Student: The target is a DUF1877 family protein from Cyanophyceae: MSTAIVLSQVSSKVLEKLKENPYAYDVFFEAITISDPNDWQEFKSVFHQQDFDEFKADVPRLLAEGKNRWLYLGENWQTIQFYLTATCGEEDLIFPNSYSKDGNDLLRVNAVTSVNYLKYERSIRYFTADEVKDVGEELSRVAQEDDRERLRKICQKAKVKFWEREYENWLEYTELFNELIDYYKDAADQGNAMLISIG

The starting minibinder is: GTVTVKLPGGKTIEMPKSEFNRIEKFVEGKVAEITENSTVEELKKVAKELRKLYREKGNKPVRKSLFKLAAAISKLER

The predicted pose of the binder on its target:
Amino acid sequence: MSTAIVLSQVSSKVLEKLKENPYAYDVFFEAITISDPNDWQEFKSVFHQQDFDEFKADVPRLLAEGKNRWLYLGENWQTIQFYLTATCGEEDLIFPNSYSKDGNDLLRVNAVTSVNYLKYERSIRYFTADEVKDVGEELSRVAQEDDRERLRKICQKAKVKFWEREYENWLEYTELFNELIDYYKDAADQGNAMLISIG
Amino acid sequence: GTVTVKLPGGKTIEMPKSEFNRIEKFVEGKVAEITENSTVEELKKVAKELRKLYREKGNKPVRKSLFKLAAAISKLER
């Protein structure tokens, strides 16, 4: 079974609520399918009253922000991560390599995952709003590079022998990569944080 | 064997692996009904069906399919 990744944007205020309360994420996740009062009542019934009382004031904002546009990377995250970092395994998704400044890495920020995760759910990662600005700037720099030359260097770092084959494969992902760049730029412009849901 | 699945609201359940696999195939079938010509209403109908299943049975493939549906719906409703 392949791992899929979806990205979504949240305000810093909502991010802090998601860090504090696992049920807040459930509301955020369900928001796009809660269209009318009946949908809400059916969903609300899954919470014990006392658990609900702890976050009910946050529900309107959670629902509103959960309805914003999400970006689906699906299983294609591996190819994008490889292009960004020269790594692509699920171990590297969960335990990203060090981002040492002493390294000669071509890109220090892995836009498809983060070392930050919700303490109650490791499969939900995030970047703060300030980190999103940094990631957006790094993605813009990568977008300025000649992608053929960058992939050759990435393959050399990863000791991949047939880099031209990897470049032909990469061409199938450039549209998604451009969407990712635009998504981070939009988040940075709005002052939003990024949620990275691994599923 | 059995698998442990996590439900919304913090509950966990145990289910036979055969039931897990049947749920997975059912979800794949529902998602396969979706085309590039699907309307927002059709996408939401499928998503609501999968949400009810997710609330009752959990299951990682249901969650993964819901990620895809949420992204698709949110793009069309922009």

Tutor: All structures and binding outcomes here come from computation, not measurement.

Student: What does Lys6→His/Pro8→Trp do to the binder?

Tutor: It is expected to hurt. Trp8, in a loop, reaches the target's Asp26, Glu30 and Phe43, where proline only grazed Asp26. But His6, on the first strand, loses lysine's salt bridge to target Glu121, and binder Ala71 leaves target Trp70. The added packing apparently cannot compensate, so the start remains our reference.

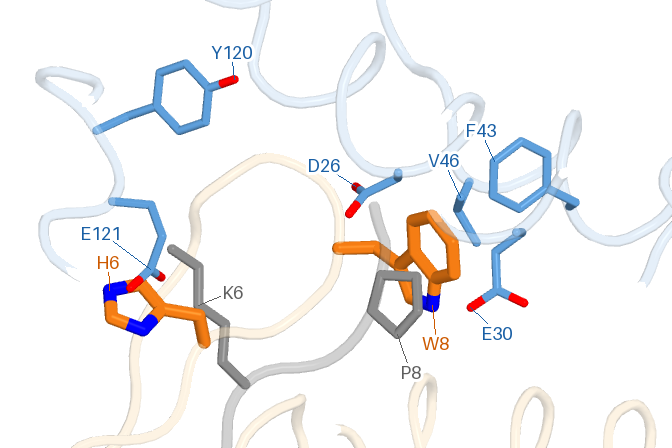
Pro8→Trp/Lys6→His near target Asp26, Glu30, Phe43 and Glu121, with old side chains gray, new ones orange and target residues blue. Dashes in these pictures mark polar contacts in a single prediction; a bond that most other predictions lack is treated as absent in the text.

Student: And Lys64→Asp/Ser74→Asn, in helix 3?

Tutor: That is a large predicted loss, with no reliable binding pose. Lys64 pairs with target Glu75 and hydrogen-bonds to the Ser2 backbone, while Ser74 bonds to the backbone of target Trp70. Aspartate may repel Glu75, and asparagine may fit less well than serine.

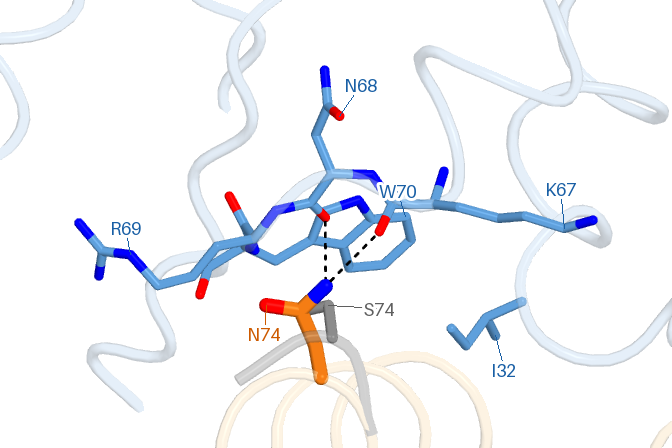
Ser74→Asn beside target Arg69 and Trp70.

Student: How about Phe67→Pro/Arg78→Ile?

Tutor: This candidate is a far poorer predicted binder and cannot be placed with confidence. Phe67 lies against the target's Val6, Phe29, Ser197 and Gly199. Proline removes that ring and could distort helix 3, making it the likelier culprit, though the terminal Arg78, beside target Arg69, changes too.

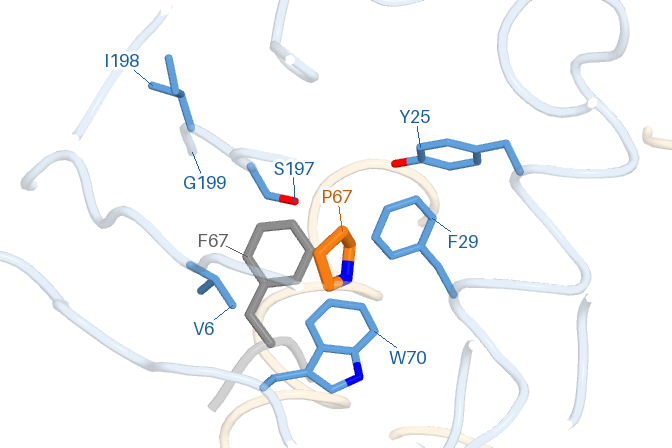
Phe67→Pro among target Val6, Phe29, Ser197 and Gly199.

Student: What about Arg55→Phe alone?

Tutor: It is predicted to weaken binding greatly, leaving the pose uncertain. From helix 2, Arg55 forms a salt bridge with target Glu30 and rests against Phe43. A ring might still pack but cannot pair with an acid, so the charge probably matters.

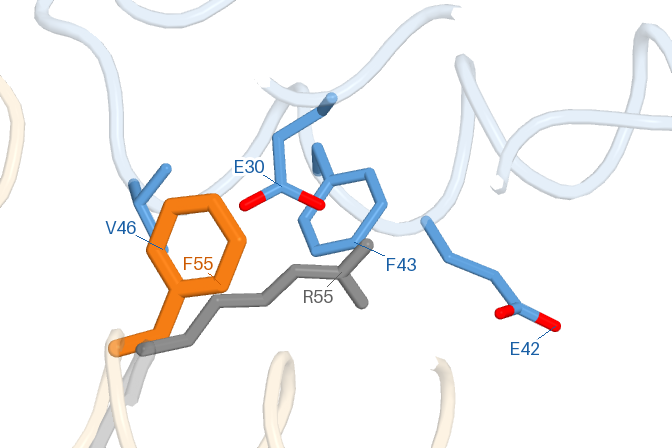
Arg55→Phe near target Glu30 and Phe43.

Student: How does Lys64→Arg/Ile73→Lys fare?

Tutor: It is expected to hurt, and no dependable pose emerges. Arginine keeps the charge facing target Glu75 but is bulkier, while Lys73 replaces a hydrophobic partner for target Ile32 with a charged one. Either could be responsible.

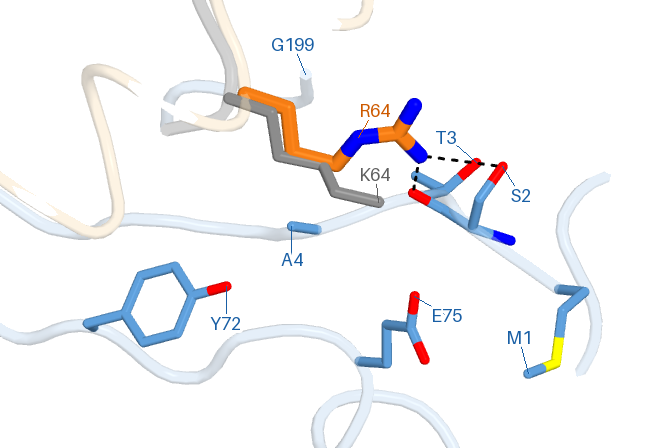
Lys64→Arg near target Ser2, Ala4 and Glu75.

Student: And Pro8→Asn/Phe67→Met?

Tutor: This is a predicted loss, with the binder's placement unresolved. Pro8 hardly meets the target, though it may stiffen its loop. Methionine is hydrophobic but may cover target Val6 and Phe29 less well than a flat ring.

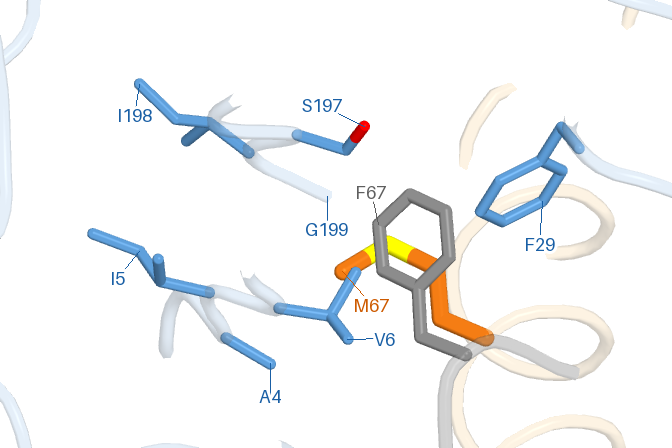
Phe67→Met near target Val6, Phe29 and Ser197.

Student: What happens with Arg51→Lys/Arg55→Phe?

Tutor: Predicted binding weakens sharply, without a trustworthy pose. Arg51, also on helix 2, pairs with target Glu30 and hydrogen-bonds to Thr33. Since Arg55→Phe is very damaging alone, this says little about lysine at 51.

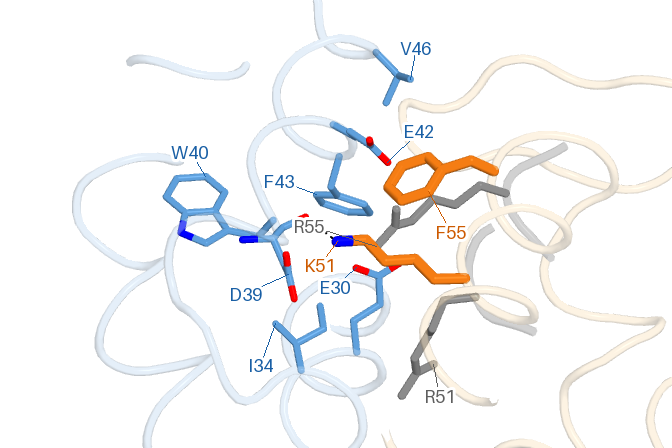
Arg51→Lys/Arg55→Phe around target Glu30 and Phe43.

Student: What does Lys44→Ala do?

Tutor: It gives a poorer predicted binder with an uncertain pose. This helix 2 lysine only brushes target Ile32 and Ser35, so its contacts don't explain the result.

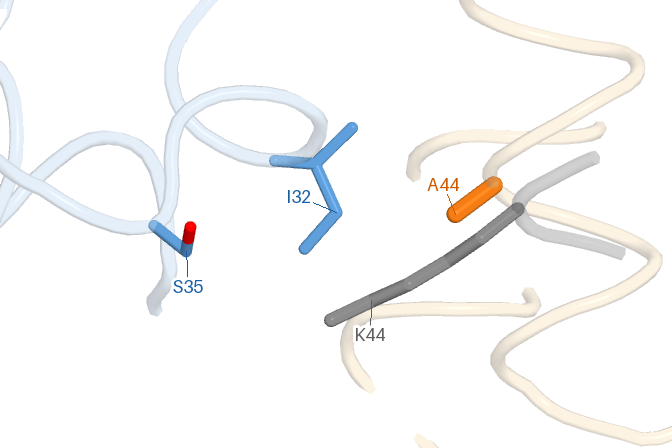
Lys44→Ala near target Ile32 and Ser35.

Student: And Arg51→Tyr/Lys60→Arg?

Tutor: The pair is predicted to strengthen binding and becomes the reference. Tyr51 gives up the salt bridge but still lies against target Glu30 and Thr33, adding packing and a backbone hydrogen bond with Phe29. In helix 3, Arg60 makes no lasting contact, whereas lysine touched target Met1 and Gly199. Binder Lys48 and Phe67 also pick up target Thr33 and Ile198, respectively. Tyrosine seems the likelier contributor, but it isn't tested alone.

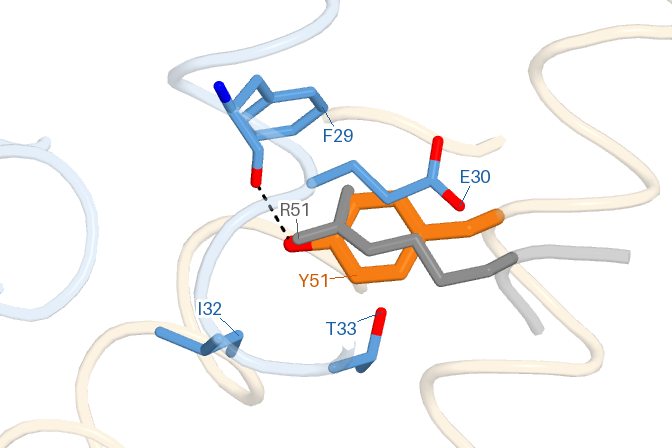
Arg51→Tyr beside target Phe29, Glu30 and Thr33.

Student: What about Lys68→Phe?

Tutor: Predicted binding is essentially unchanged, so the reference stays. Both side chains rest on target Tyr72 from helix 3, and a ring apparently offers nothing beyond lysine's hydrocarbon stem.

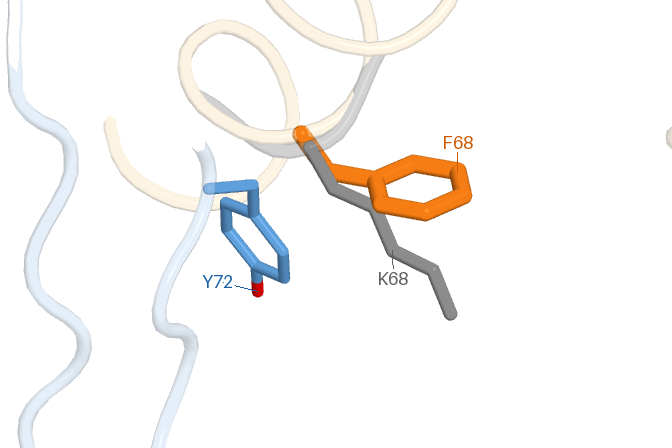
Lys68→Phe beside target Tyr72.

Student: How does Lys44→Trp/Tyr51→Val do?

Tutor: It is expected to hurt badly, with no convincing pose. Valine lacks tyrosine's reach and the hydroxyl that bonds to the backbone of target Phe29. Tryptophan also adds bulk where lysine skims target Ile32 and Thr33, so the blame may be shared.

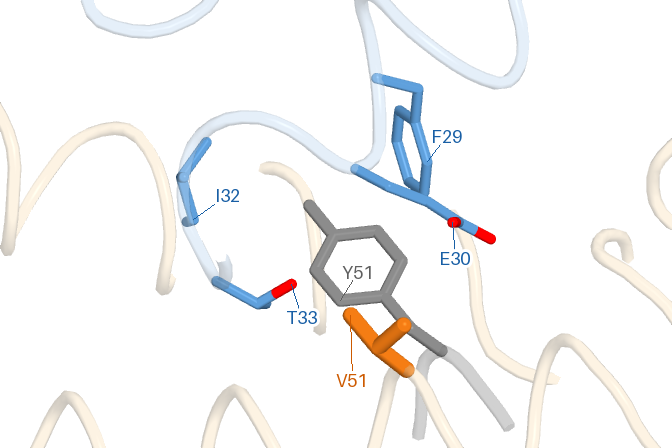
Tyr51→Val near target Phe29, Glu30 and Thr33.

Student: And Arg63→Asp/Ala70→Ser, in helix 3?

Tutor: The predicted loss is large, and the pose is unreliable. Arg63 hydrogen-bonds to target Ser123; aspartate is shorter and brings negative charge near Glu121. Serine makes Ala70's small hydrophobic contact with target Trp70 more polar. Both changes plausibly cost something.

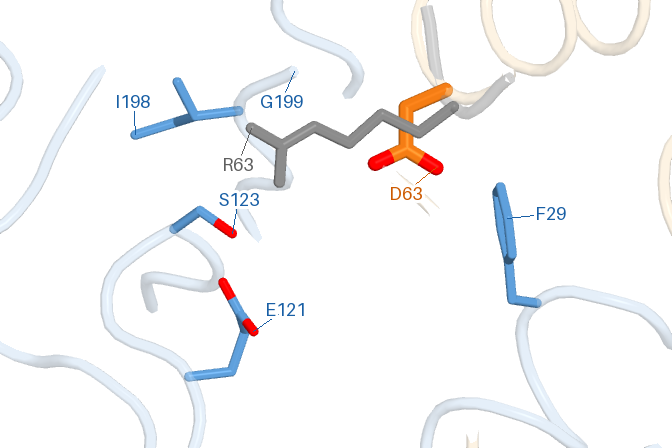
Arg63→Asp, laid onto the reference's pose, near target Glu121 and Ser123.

Student: What comes of Leu66→Tyr/Arg78→Gln?

Tutor: A better predicted binder, which becomes the reference. In helix 3, Tyr66 keeps leucine's contact with target Phe29, extends to Thr33 and hydrogen-bonds to the Phe29 backbone. Tyr51 gives up that bond and bonds to target Asp26 instead. Gln78 still touches target Arg69, without putting like charges together. Either mutation could help, and together they evidently outweigh losing the links from binder Lys6 and Gly9 to target Glu121 and Asp26.

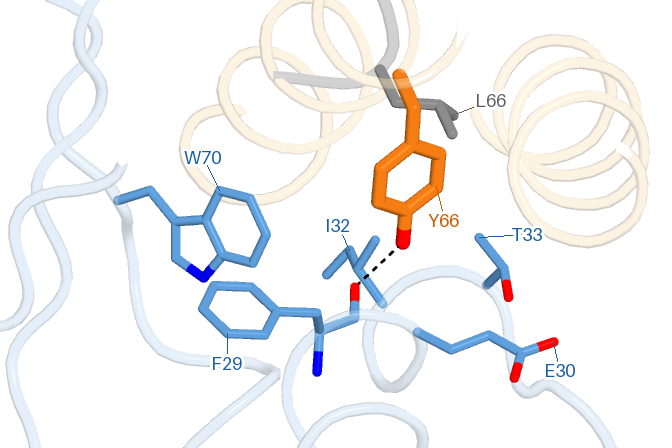
Leu66→Tyr beside target Phe29 and Thr33.

Student: What about Tyr51→Lys/Tyr66→Leu?

Tutor: This is predicted to weaken binding. Lys51 hydrogen-bonds to target Thr33 and the backbone of Phe29 and Glu30, but loses Asp26. Leu66 retains only packing against target Phe29, and binder Phe67 slips off target Trp70. The tyrosines seem to cover this patch better, though their separate shares are unknown.

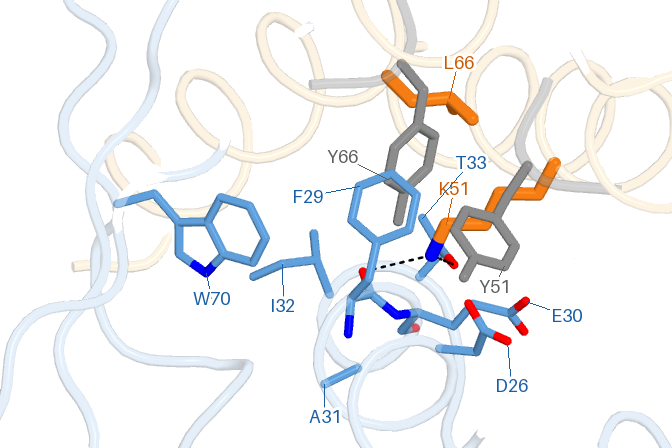
Tyr51→Lys/Tyr66→Leu around target Asp26, Phe29, Glu30 and Thr33.

Student: And Ala47→Ser/Tyr66→Asp?

Tutor: It is a much poorer predicted binder, with no settled pose. Ala47, in helix 2, scarcely reaches target Thr33. Suspicion falls more on Asp66, which puts a short, charged group by target Phe29, where leucine and tyrosine both pack.

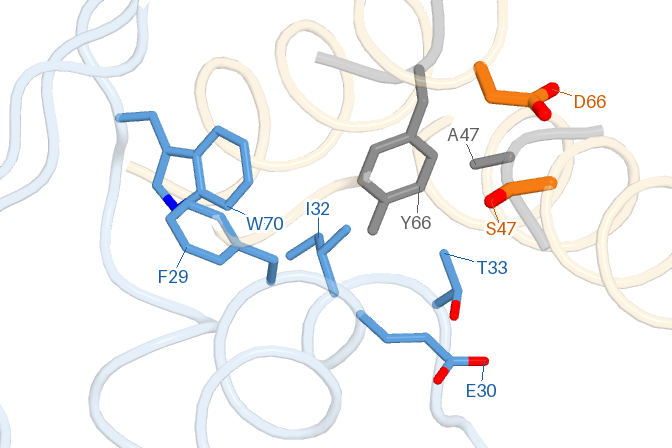
Tyr66→Asp/Ala47→Ser, laid onto the reference's pose, near target Phe29 and Thr33.

Student: What does Pro61→Glu do?

Tutor: It is a predicted gain and is kept. Glu61 only grazes target Met1, which proline packed against. Elsewhere, binder Arg60 gains a hydrogen bond to target Thr3, and the Gly9 backbone one to Glu121, while Arg63 loses its salt bridge to Glu121 and Lys64 its contact with Ala4. Glutamate's own contacts don't explain the gain; removing proline may let the start of helix 3 settle differently.

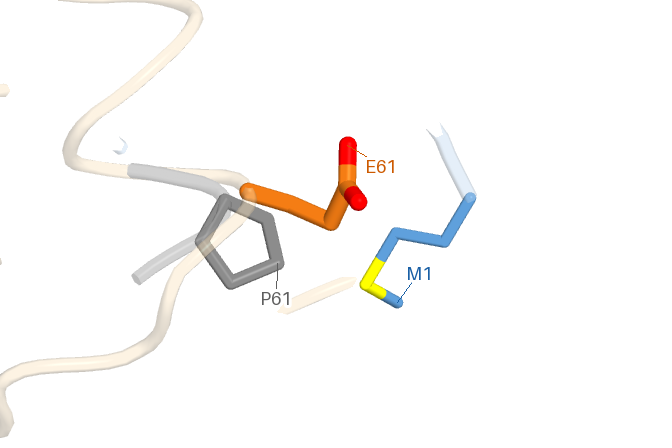
Pro61→Glu beside target Met1.

Student: Which design comes out best overall?

Tutor: That one, a far better predicted binder than the start, with a confidently modelled interface. It carries Arg51→Tyr/Lys60→Arg/Pro61→Glu/Leu66→Tyr/Arg78→Gln: GTVTVKLPGGKTIEMPKSEFNRIEKFVEGKVAEITENSTVEELKKVAKELYKLYREKGNREVRKSYFKLAAAISKLEQ

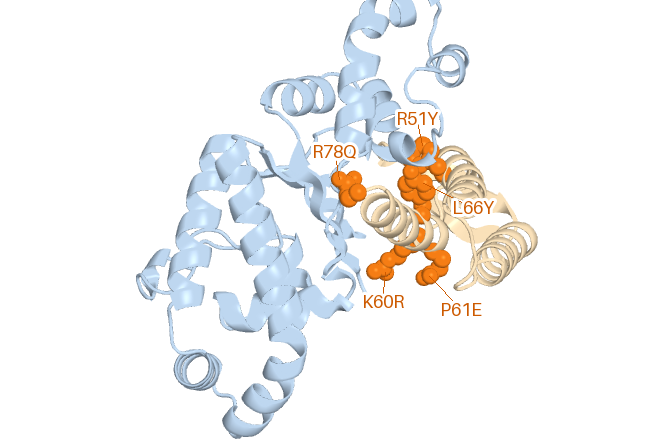
The whole final complex, target pale blue and binder pale orange, with side chains that differ from the start as orange spheres.

Student: So what does this target want from a binder?

Tutor: The predictions favor aromatic side chains around target Phe29: tyrosines at binder positions 51 and 66, which both pack and hydrogen-bond, and Phe67, which also reaches target Val6 and Trp70. Polar anchors flank them: Arg55 for target Glu30, Lys64 for Glu75 and Arg63 for Ser123. Further along helix 3, they favor keeping Ala70, Ala71 and Ser74 against target Trp70, and Ile73 against Ile32. Glutamate beats proline at 61, neutral glutamine seems to suit 78 beside target Arg69, and 68 accepts lysine or phenylalanine.

The clearest predicted things to avoid are phenylalanine at 55 and alanine at 44, each tested alone. Aspartate at 63, 64 or 66, valine at 51, and proline or methionine at 67 also look unfavorable, though each comes paired with another mutation.